# Nanobody variants against a DUF503 domain-containing protein from Tissierellia

Target sequence: MRVIAVNIIFRLYEVFSLKEKRSIKRKVIERIKNKFNISIAETGSMDSLTTLEISFSAVSNDYKHLDEIYQNVINFIESNFMLEIVDVQKEFL

Starting nanobody, numbered sequentially along the chain: QLQLVESGGGLVQAGGSMRLSCAASRNIADDIVGWHRQAPGKQRELVAKIRGSRAYYADSVKGRFTISRDNTKNTVYLQMNSLKVEDTAVYYCAAARKVDDLPYWGQGTQVTVSS

In silico complex, binder last:
């Protein structure tokens, strides 16, 4: 059993309420969840208007497959949103 | 419906300057417009974006690149100064109304920085 865990930090600009941030977060999480078989949630920076922190995980018997999932999720984010990724950390477990 | 056409790419020596243009098929004054780049074997990354009069930059290009717009020409520019070999990439223009909207993409323009 192999697991990947990924933490992604986005910089937000011109977000003026937590309601607005939650709307962005929900749309991002929902589109990724609809495309990929992964577990995904906001995992930090809950009260920040300038940072959105999302994590996801996947399971497989193959590290290559997990790395492909990782790359495909990042590519999807960069192609489907105008969000700035400022940090990505991944770990195989 | 929006079409974006990038131009201005080419070959430049390290330390040099280059200006990219992104011409839009309609008024984009209310859009977020961004420059992204993709080096061979790398993920596409946001380089700069502009919304209204506010500009935002990736840390790797701050102080060297300037994004600007001319709304009378429906055009966004990326002025790239102090170019480095690691700036070599295909540069793409993208536009959307909101950060969480599906962007329109241009076809890209190659920038090659030689040492």
């Amino acid at each position: 059993m192999r697991v990947i865990a990924v933490n992604i930090i986005f910089r937000l600009y011109e977000v003026f309420s937590l309601k607005e941030k939650r709307s962005i977060k929900r749309k991002v999480i929902e589109r990724i969840k609809n495309k990929f078989n992964i577990s995904i949630a906001e995992t930090g920076s809950m009260d920040s208007l300038t940072t959105l922190e999302i994590s996801f995980s996947a399971v497989s018997n193959d590290y290559k497959h997990l790395d492909e999932i990782y790359q495909n999720v990042i590519n999807f984010i960069e192609s489907n949103f105008m969000l700035e990724i400022v940090d990505v950390q991944k770990e195989f477990l | 419906q929006l079409q974006l056409v990038e131009s201005g790419g080419g070959l430049v020596q390290a330390g040099g300057s280059m200006r990219l243009s992104c011409a839009a098929s309609r008024n984009i004054a209310d859009d977020i417009v961004g420059w992204h780049r993709q080096a061979p074997g790398k993920q596409r990354e946001l380089v700069a974006k502009i919304r209204g009069s506010r500009a935002y930059y990736a840390d790797s290009v701050k102080g060297r690149f300037t994004i600007s717009r001319d709304n009378t020409k429906n055009t966004v520019y990326l002025q790239m100064n102090s170019l480095k070999v690691e700036d070599t990439a295909v540069y793409y223009c993208a536009a959307a109304r909101k950060v969480d909207d599906l962007p329109y993409w241009g076809q890209g323009t190659q920038v090659t920085v030689s040492s």

Every structure and effect described here is computed, and none comes from a measurement.

## P103N

The first design puts asparagine in place of CDR3 Pro103, whose ring rests against the target's Ser79, Asn80, Phe81 and Met82. Under P103N, the interface is predicted to become far weaker. The variant cannot be placed on the target with confidence. Proline probably supplies both a nonpolar surface and a restraint on the loop, and asparagine offers neither. The starting sequence remains the parent, the best design so far and the basis for the next.

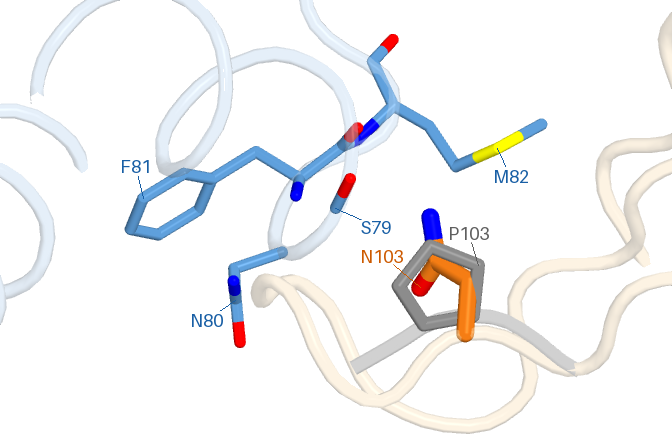
P103N is laid onto the parent's pose, with the old side chain gray, the new one orange and target Ser79, Asn80, Phe81 and Met82 blue. Throughout, dashed lines are the polar contacts of just the one model drawn; the text goes by what most predictions agree on, which may be fewer bonds.

## Y56W

Tyr56 in CDR2, replaced here by tryptophan, lies against target Tyr13 and hydrogen-bonds to target Glu14. The binding prediction for Y56W is a large loss. No reliable complex emerges, but the indole may be too bulky to fit beside Tyr13 while presenting its donor to Glu14.

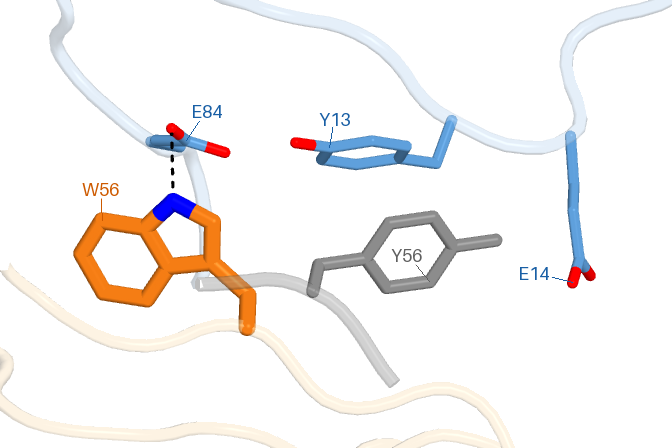
Y56W is shown with target Tyr13, Glu14 and Glu84.

## D100K + L102Y

This design has lysine for Asp100 and tyrosine for Leu102, both in CDR3. Asp100 forms a salt bridge with target Lys27, contacts target Phe81 and hydrogen-bonds through its backbone to target Arg31, while Leu102 leans on target Asn80. Together the replacements worsen predicted binding, and the binding geometry becomes uncertain. A lysine near the target's Lys27 and Arg31 would plausibly be repelled, though the tyrosine could also be responsible.

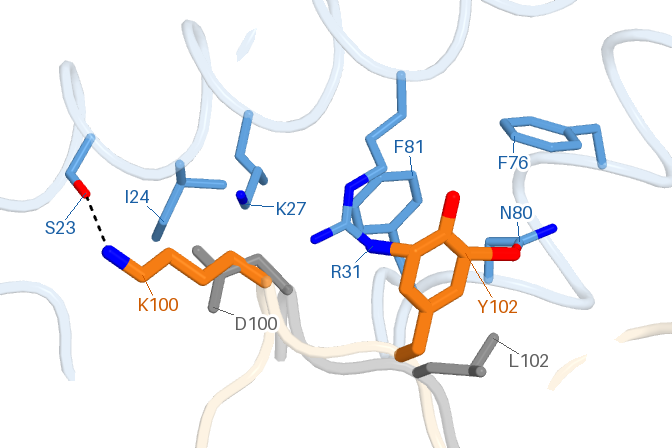
D100K + L102Y is shown with target residues including Lys27, Arg31, Asn80 and Phe81.

## A95W

CDR3 Ala95 only grazes target Met82. When A95W is introduced into the parent, modelled binding is weakened. There is no trustworthy placement to inspect, but a light contact need not mean spare room, and tryptophan may crowd the base of the loop.

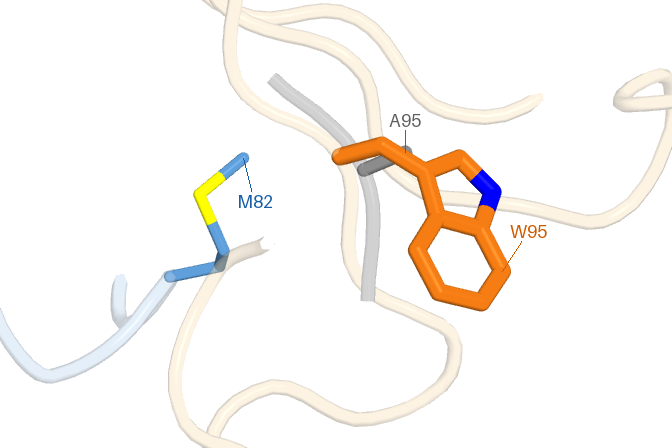
A95W is shown beside target Met82.

## V99I

Val99 in CDR3 makes a main-chain hydrogen bond with the backbone of target Met82 and nestles against that residue and its neighbor Leu83. Under V99I, the interface is expected to become much weaker. The complex is too uncertain to show why one extra carbon costs so much in this parent.

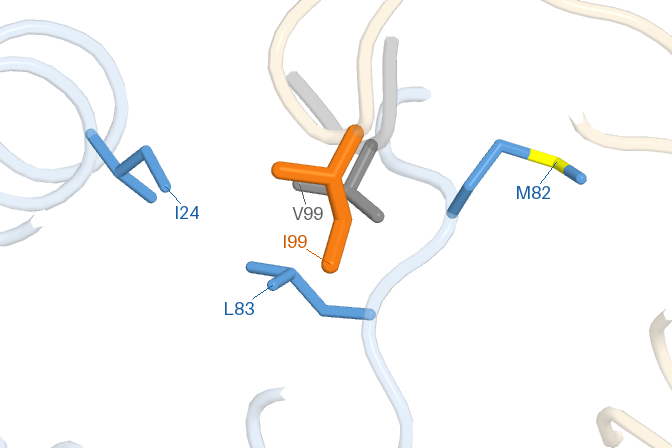
V99I is shown with target Ile24, Met82 and Leu83.

## L102P

Proline now replaces Leu102, the CDR3 residue that touches target Asn80. The computed result for L102P is a gain in binding. Pro102 sits against target Arg31 instead, and elsewhere framework Asp59 picks up a salt bridge with target Arg11. Consecutive prolines at 102 and 103 may stiffen the loop in a suitable shape, and the distant new contact suggests that the whole nanobody settles a little differently. This design becomes the parent.

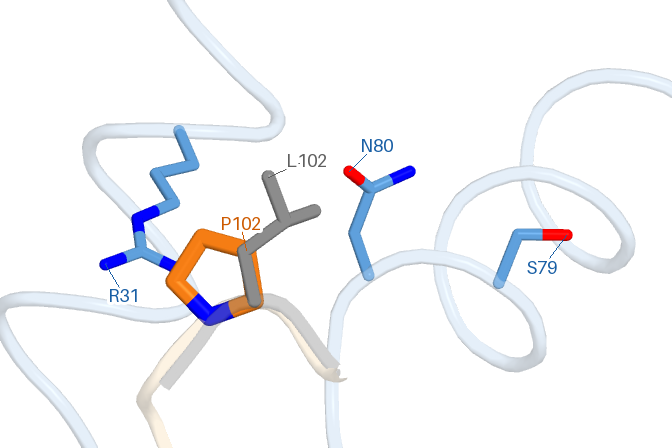
L102P is shown with target Arg31, Ser79 and Asn80.

## I32M

Consider I32M, at a CDR1 position where isoleucine contacts target Met82. The replacement worsens predicted binding. Met32 reaches the same target residue, so the contacts do not explain the loss, although the branched, less flexible isoleucine may simply fit better.

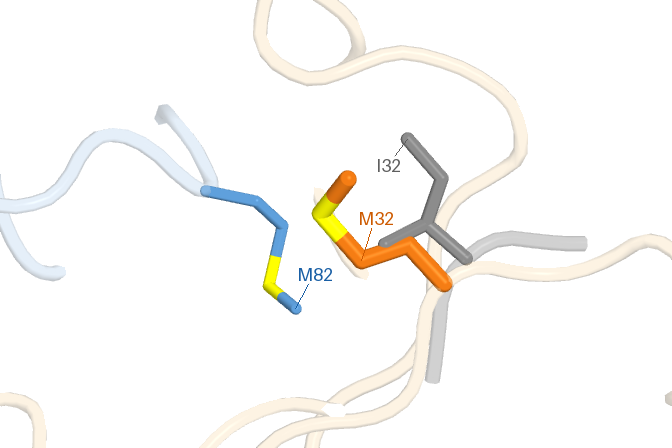
I32M is shown beside target Met82.

## V99I + D101S

In this parent, Val99 touches target Ile24, Met82 and Leu83, and Asp101 forms a salt bridge with target Lys27. When V99I + D101S is introduced, computed binding is weakened.

Ile99 keeps the valine's contacts, including the backbone hydrogen bond, so isoleucine can be accommodated in this background. Ser101 gives up the salt bridge and only brushes target Arg31, Asn80 and Phe81. The missing charge is a plausible cost, but V99I alone is unfavorable in the starting sequence, and either replacement could contribute.

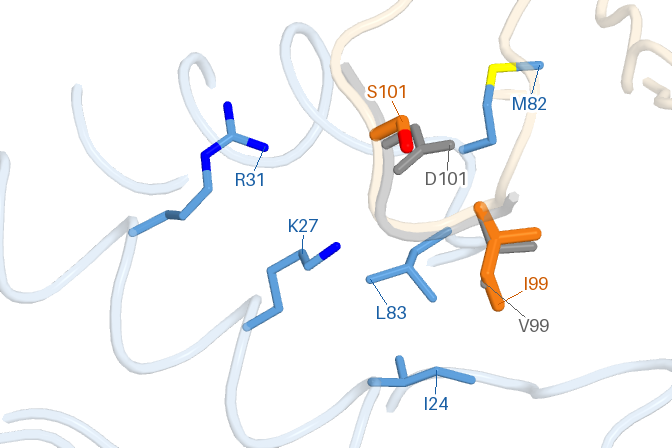
V99I + D101S is shown with target Ile24, Lys27, Arg31, Met82 and Leu83.

## I32L + R51Y

Binder Ile32 lies against target Met82. CDR2 Arg51, which has a salt bridge to target Glu14 in the starting complex, hardly reaches it in the current parent. Under I32L + R51Y, the interface is predicted to become weaker. Leu32 still meets Met82 and Tyr51 stays at the fringe of Glu14, so the contacts reveal neither the cause nor which replacement matters.

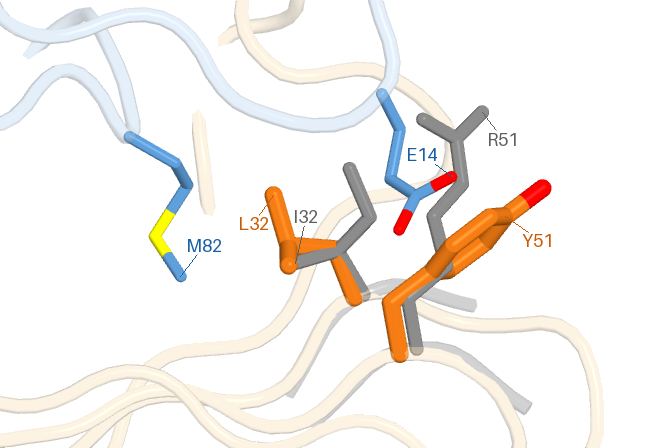
I32L + R51Y is shown with target Glu14 and Met82.

## G34I + P102W

CDR1 Gly34 makes only glancing contact with target Met82, and CDR3 Pro102 rests on target Arg31. The binding prediction for G34I + P102W is a large loss, with no dependable arrangement of the two chains. Both replacements add considerable bulk. Isoleucine may not fit where there is no side chain in the parent, and tryptophan removes the proline's restraint, but the effects cannot be separated.

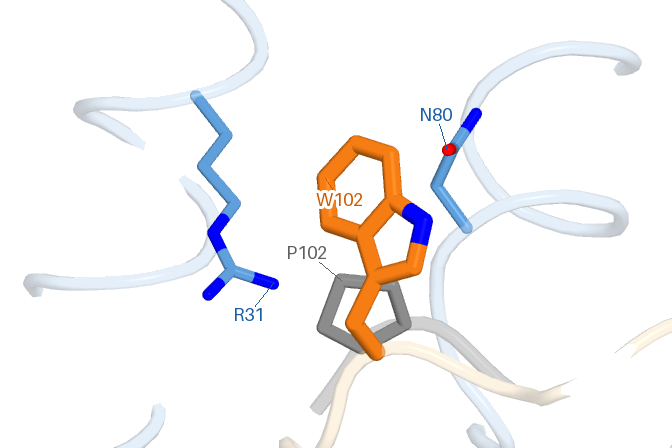
P102W is shown with target Arg31 and Asn80.

## A94L

Take A94L, which enlarges a CDR3 alanine already in contact with target Met82. It worsens modelled binding. Leu94 retains that contact, binder Ala96 joins it on Met82, and binder His36 gains a hydrogen bond to target Glu78. These additions do not account for a loss. Perhaps making room for leucine strains the packing by more than the new contacts repay.

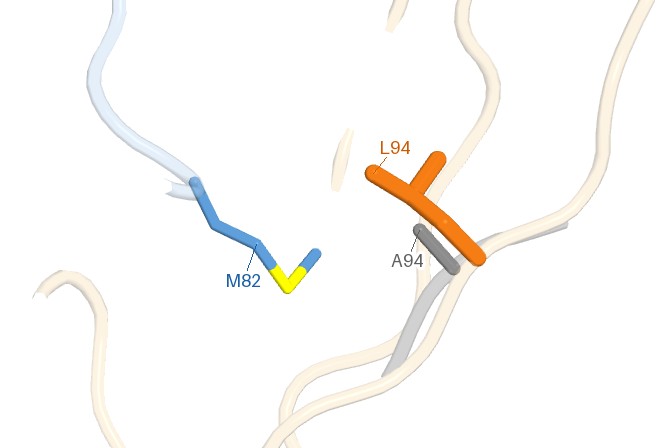
A94L is shown beside target Met82.

## R54M

CDR2 Arg54, another salt-bridge partner of target Glu14 at the start, is only marginally in touch with it in this parent. When R54M is introduced, predicted binding is essentially unchanged. Met54 is just as peripheral, which suggests that the arginine's charge contributes little here. The parent stays as it is.

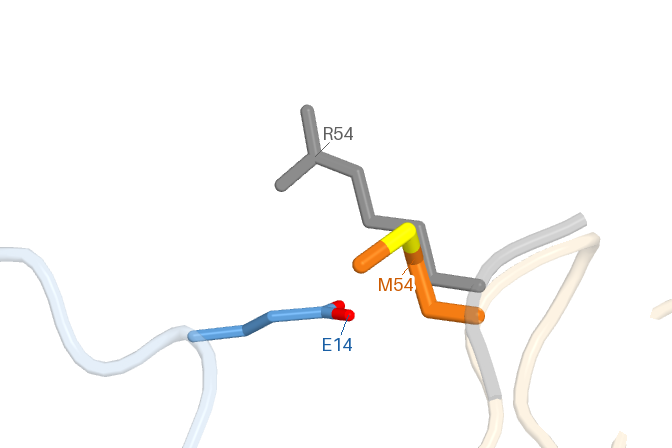
R54M is shown beside target Glu14.

## Y56L

Binder Tyr56 lies against target Tyr13 and Glu14 and hydrogen-bonds to the latter. Under Y56L, the interface is expected to become weaker. Leu56 keeps the Tyr13 contact but has no polar group to offer the carboxylate. Target Arg11 also loses its salt bridge with framework Asp59, along with a presumably unfavorable closeness to framework Lys62. Hydrophobic contact alone seems insufficient to hold this side of the interface in position.

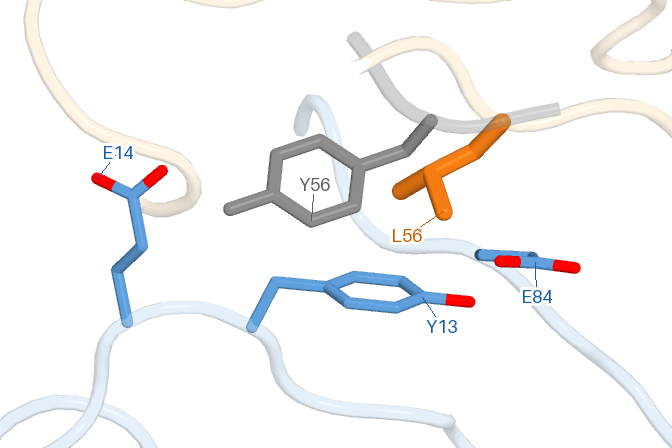
Y56L is shown with target Tyr13, Glu14 and Glu84.

## R54K + D100Y

Binder Arg54 skims target Glu14, while Asp100 contacts target Ile24, forms a salt bridge with target Lys27 and makes a backbone hydrogen bond to target Arg31. The computed result for R54K + D100Y is a gain in binding.

Lys54 remains at the edge of Glu14. Tyr100 gives up the salt bridge but still lies against Ile24 and Lys27, keeps the bond to Arg31 and adds target Phe81. An aromatic ring may suit this patch, where the aliphatic stem of Lys27 adjoins hydrophobic side chains. The contact changes are at position 100, but neither replacement is tested alone, so the gain belongs to the pair. Both join Pro102 in the new parent.

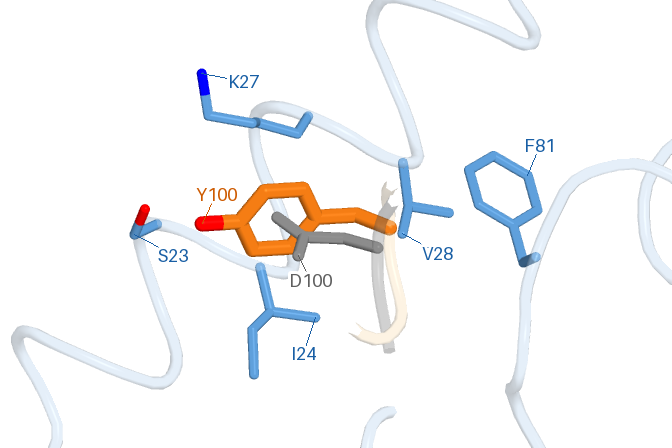
D100Y is shown with target Ser23, Ile24, Lys27, Val28 and Phe81.

## K54L + V99L

Consider K54L + V99L. Binder Lys54 scarcely meets target Glu14, whereas Val99 fits against target Ile24, Met82 and Leu83. The pair worsens predicted binding. Leu99 preserves the backbone hydrogen bond and its contacts with Met82 and Leu83 but loses Ile24, and Leu54 now presses against Glu14. A poorer fit at 99 and a nonpolar group against a carboxylate are both possible costs.

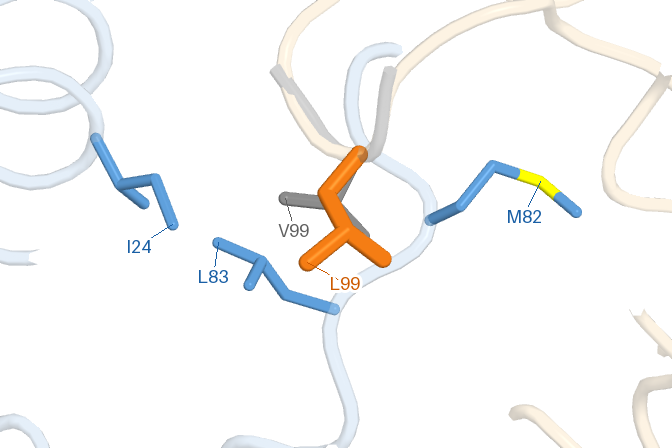
V99L is shown with target Ile24, Met82 and Leu83.

## P103L

In this parent, Pro103 sits on target Asn80 and Met82. When P103L is introduced, modelled binding is greatly weakened. Leu103 touches more of the target, from Ser79 through Met82, but binder Ala94 loses its contact with Met82 and framework Gln43 loses a hydrogen bond to target Asn75. Since asparagine and leucine both fare badly, proline's compact ring and backbone restraint probably matter more than hydrophobicity alone.

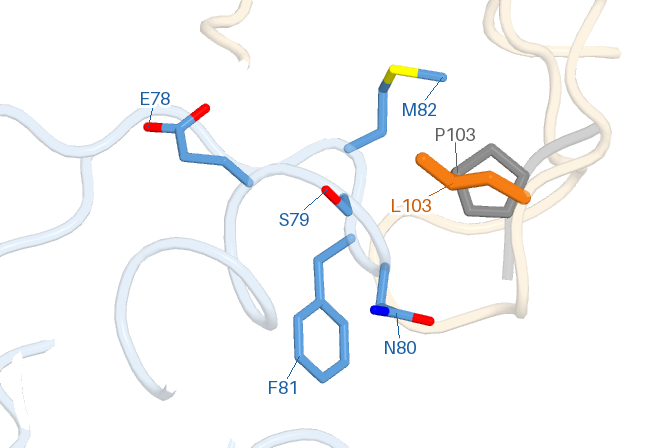
P103L is shown with target Glu78, Ser79, Asn80, Phe81 and Met82.

## Y56H

Histidine replaces binder Tyr56, which contacts target Tyr13 and both touches and hydrogen-bonds to target Glu14. Under Y56H, the interface is predicted to become stronger. His56 retains the Tyr13 contact and the hydrogen bond, and binder Lys54 now rests against Glu14. A compact polar ring appears to suit the site, since it can bond where leucine cannot and needs less room than tyrosine or tryptophan. The replacement is kept.

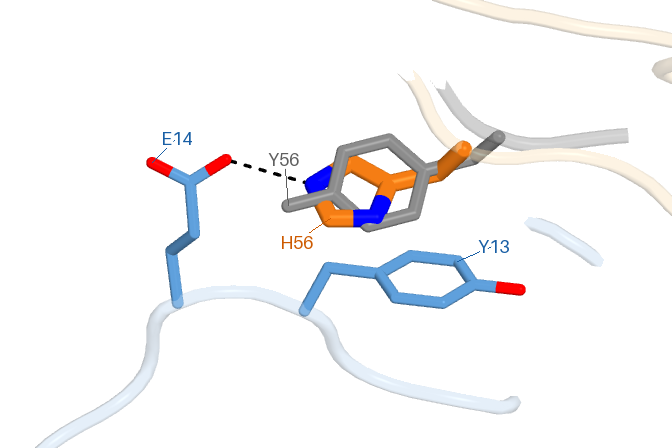
Y56H is shown with target Tyr13 and Glu14.

## R54K + Y56H + D100Y + L102P

The best design overall carries these four replacements: QLQLVESGGGLVQAGGSMRLSCAASRNIADDIVGWHRQAPGKQRELVAKIRGSKAHYADSVKGRFTISRDNTKNTVYLQMNSLKVEDTAVYYCAAARKVYDPPYWGQGTQVTVSS

Its predicted binding is far better than that of the starting nanobody, although the modelled interface is only moderately certain.

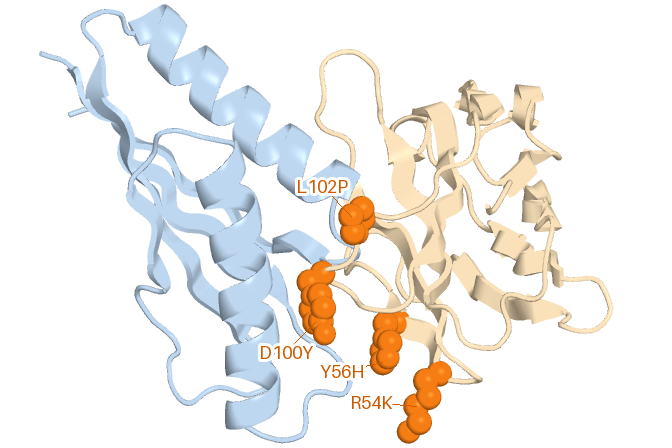
The whole complex is shown with the target pale blue, the binder pale orange and the side chains of R54K + Y56H + D100Y + L102P as orange spheres.

## What this target wants from a binder

The predictions favor a close fit around target Met82, made by binder Ile32, Ala94, Val99 and Pro103, with Val99 and Lys49 hydrogen-bonding to its backbone. Nearby, they favor proline at binder position 102 against target Arg31. Tyrosine at 100, tested only alongside Lys54, covers target Ile24, Lys27 and Phe81. At target Tyr13 and Glu14, the preference is for a modest-sized, hydrogen-bonding ring at binder position 56, with histidine the best of those tried, while position 54 appears more tolerant. Framework Gln43, Leu46, Asp59 and Trp105 complete the modelled interface but are not varied.

The predictions argue against replacing Pro103, enlarging Ala94, Ala95 or Val99, exchanging Ile32 for methionine, or putting a very large or purely aliphatic side chain at 56. Around target Met82 in particular, they favor compact side chains and a restrained loop even when a larger residue would make more contacts.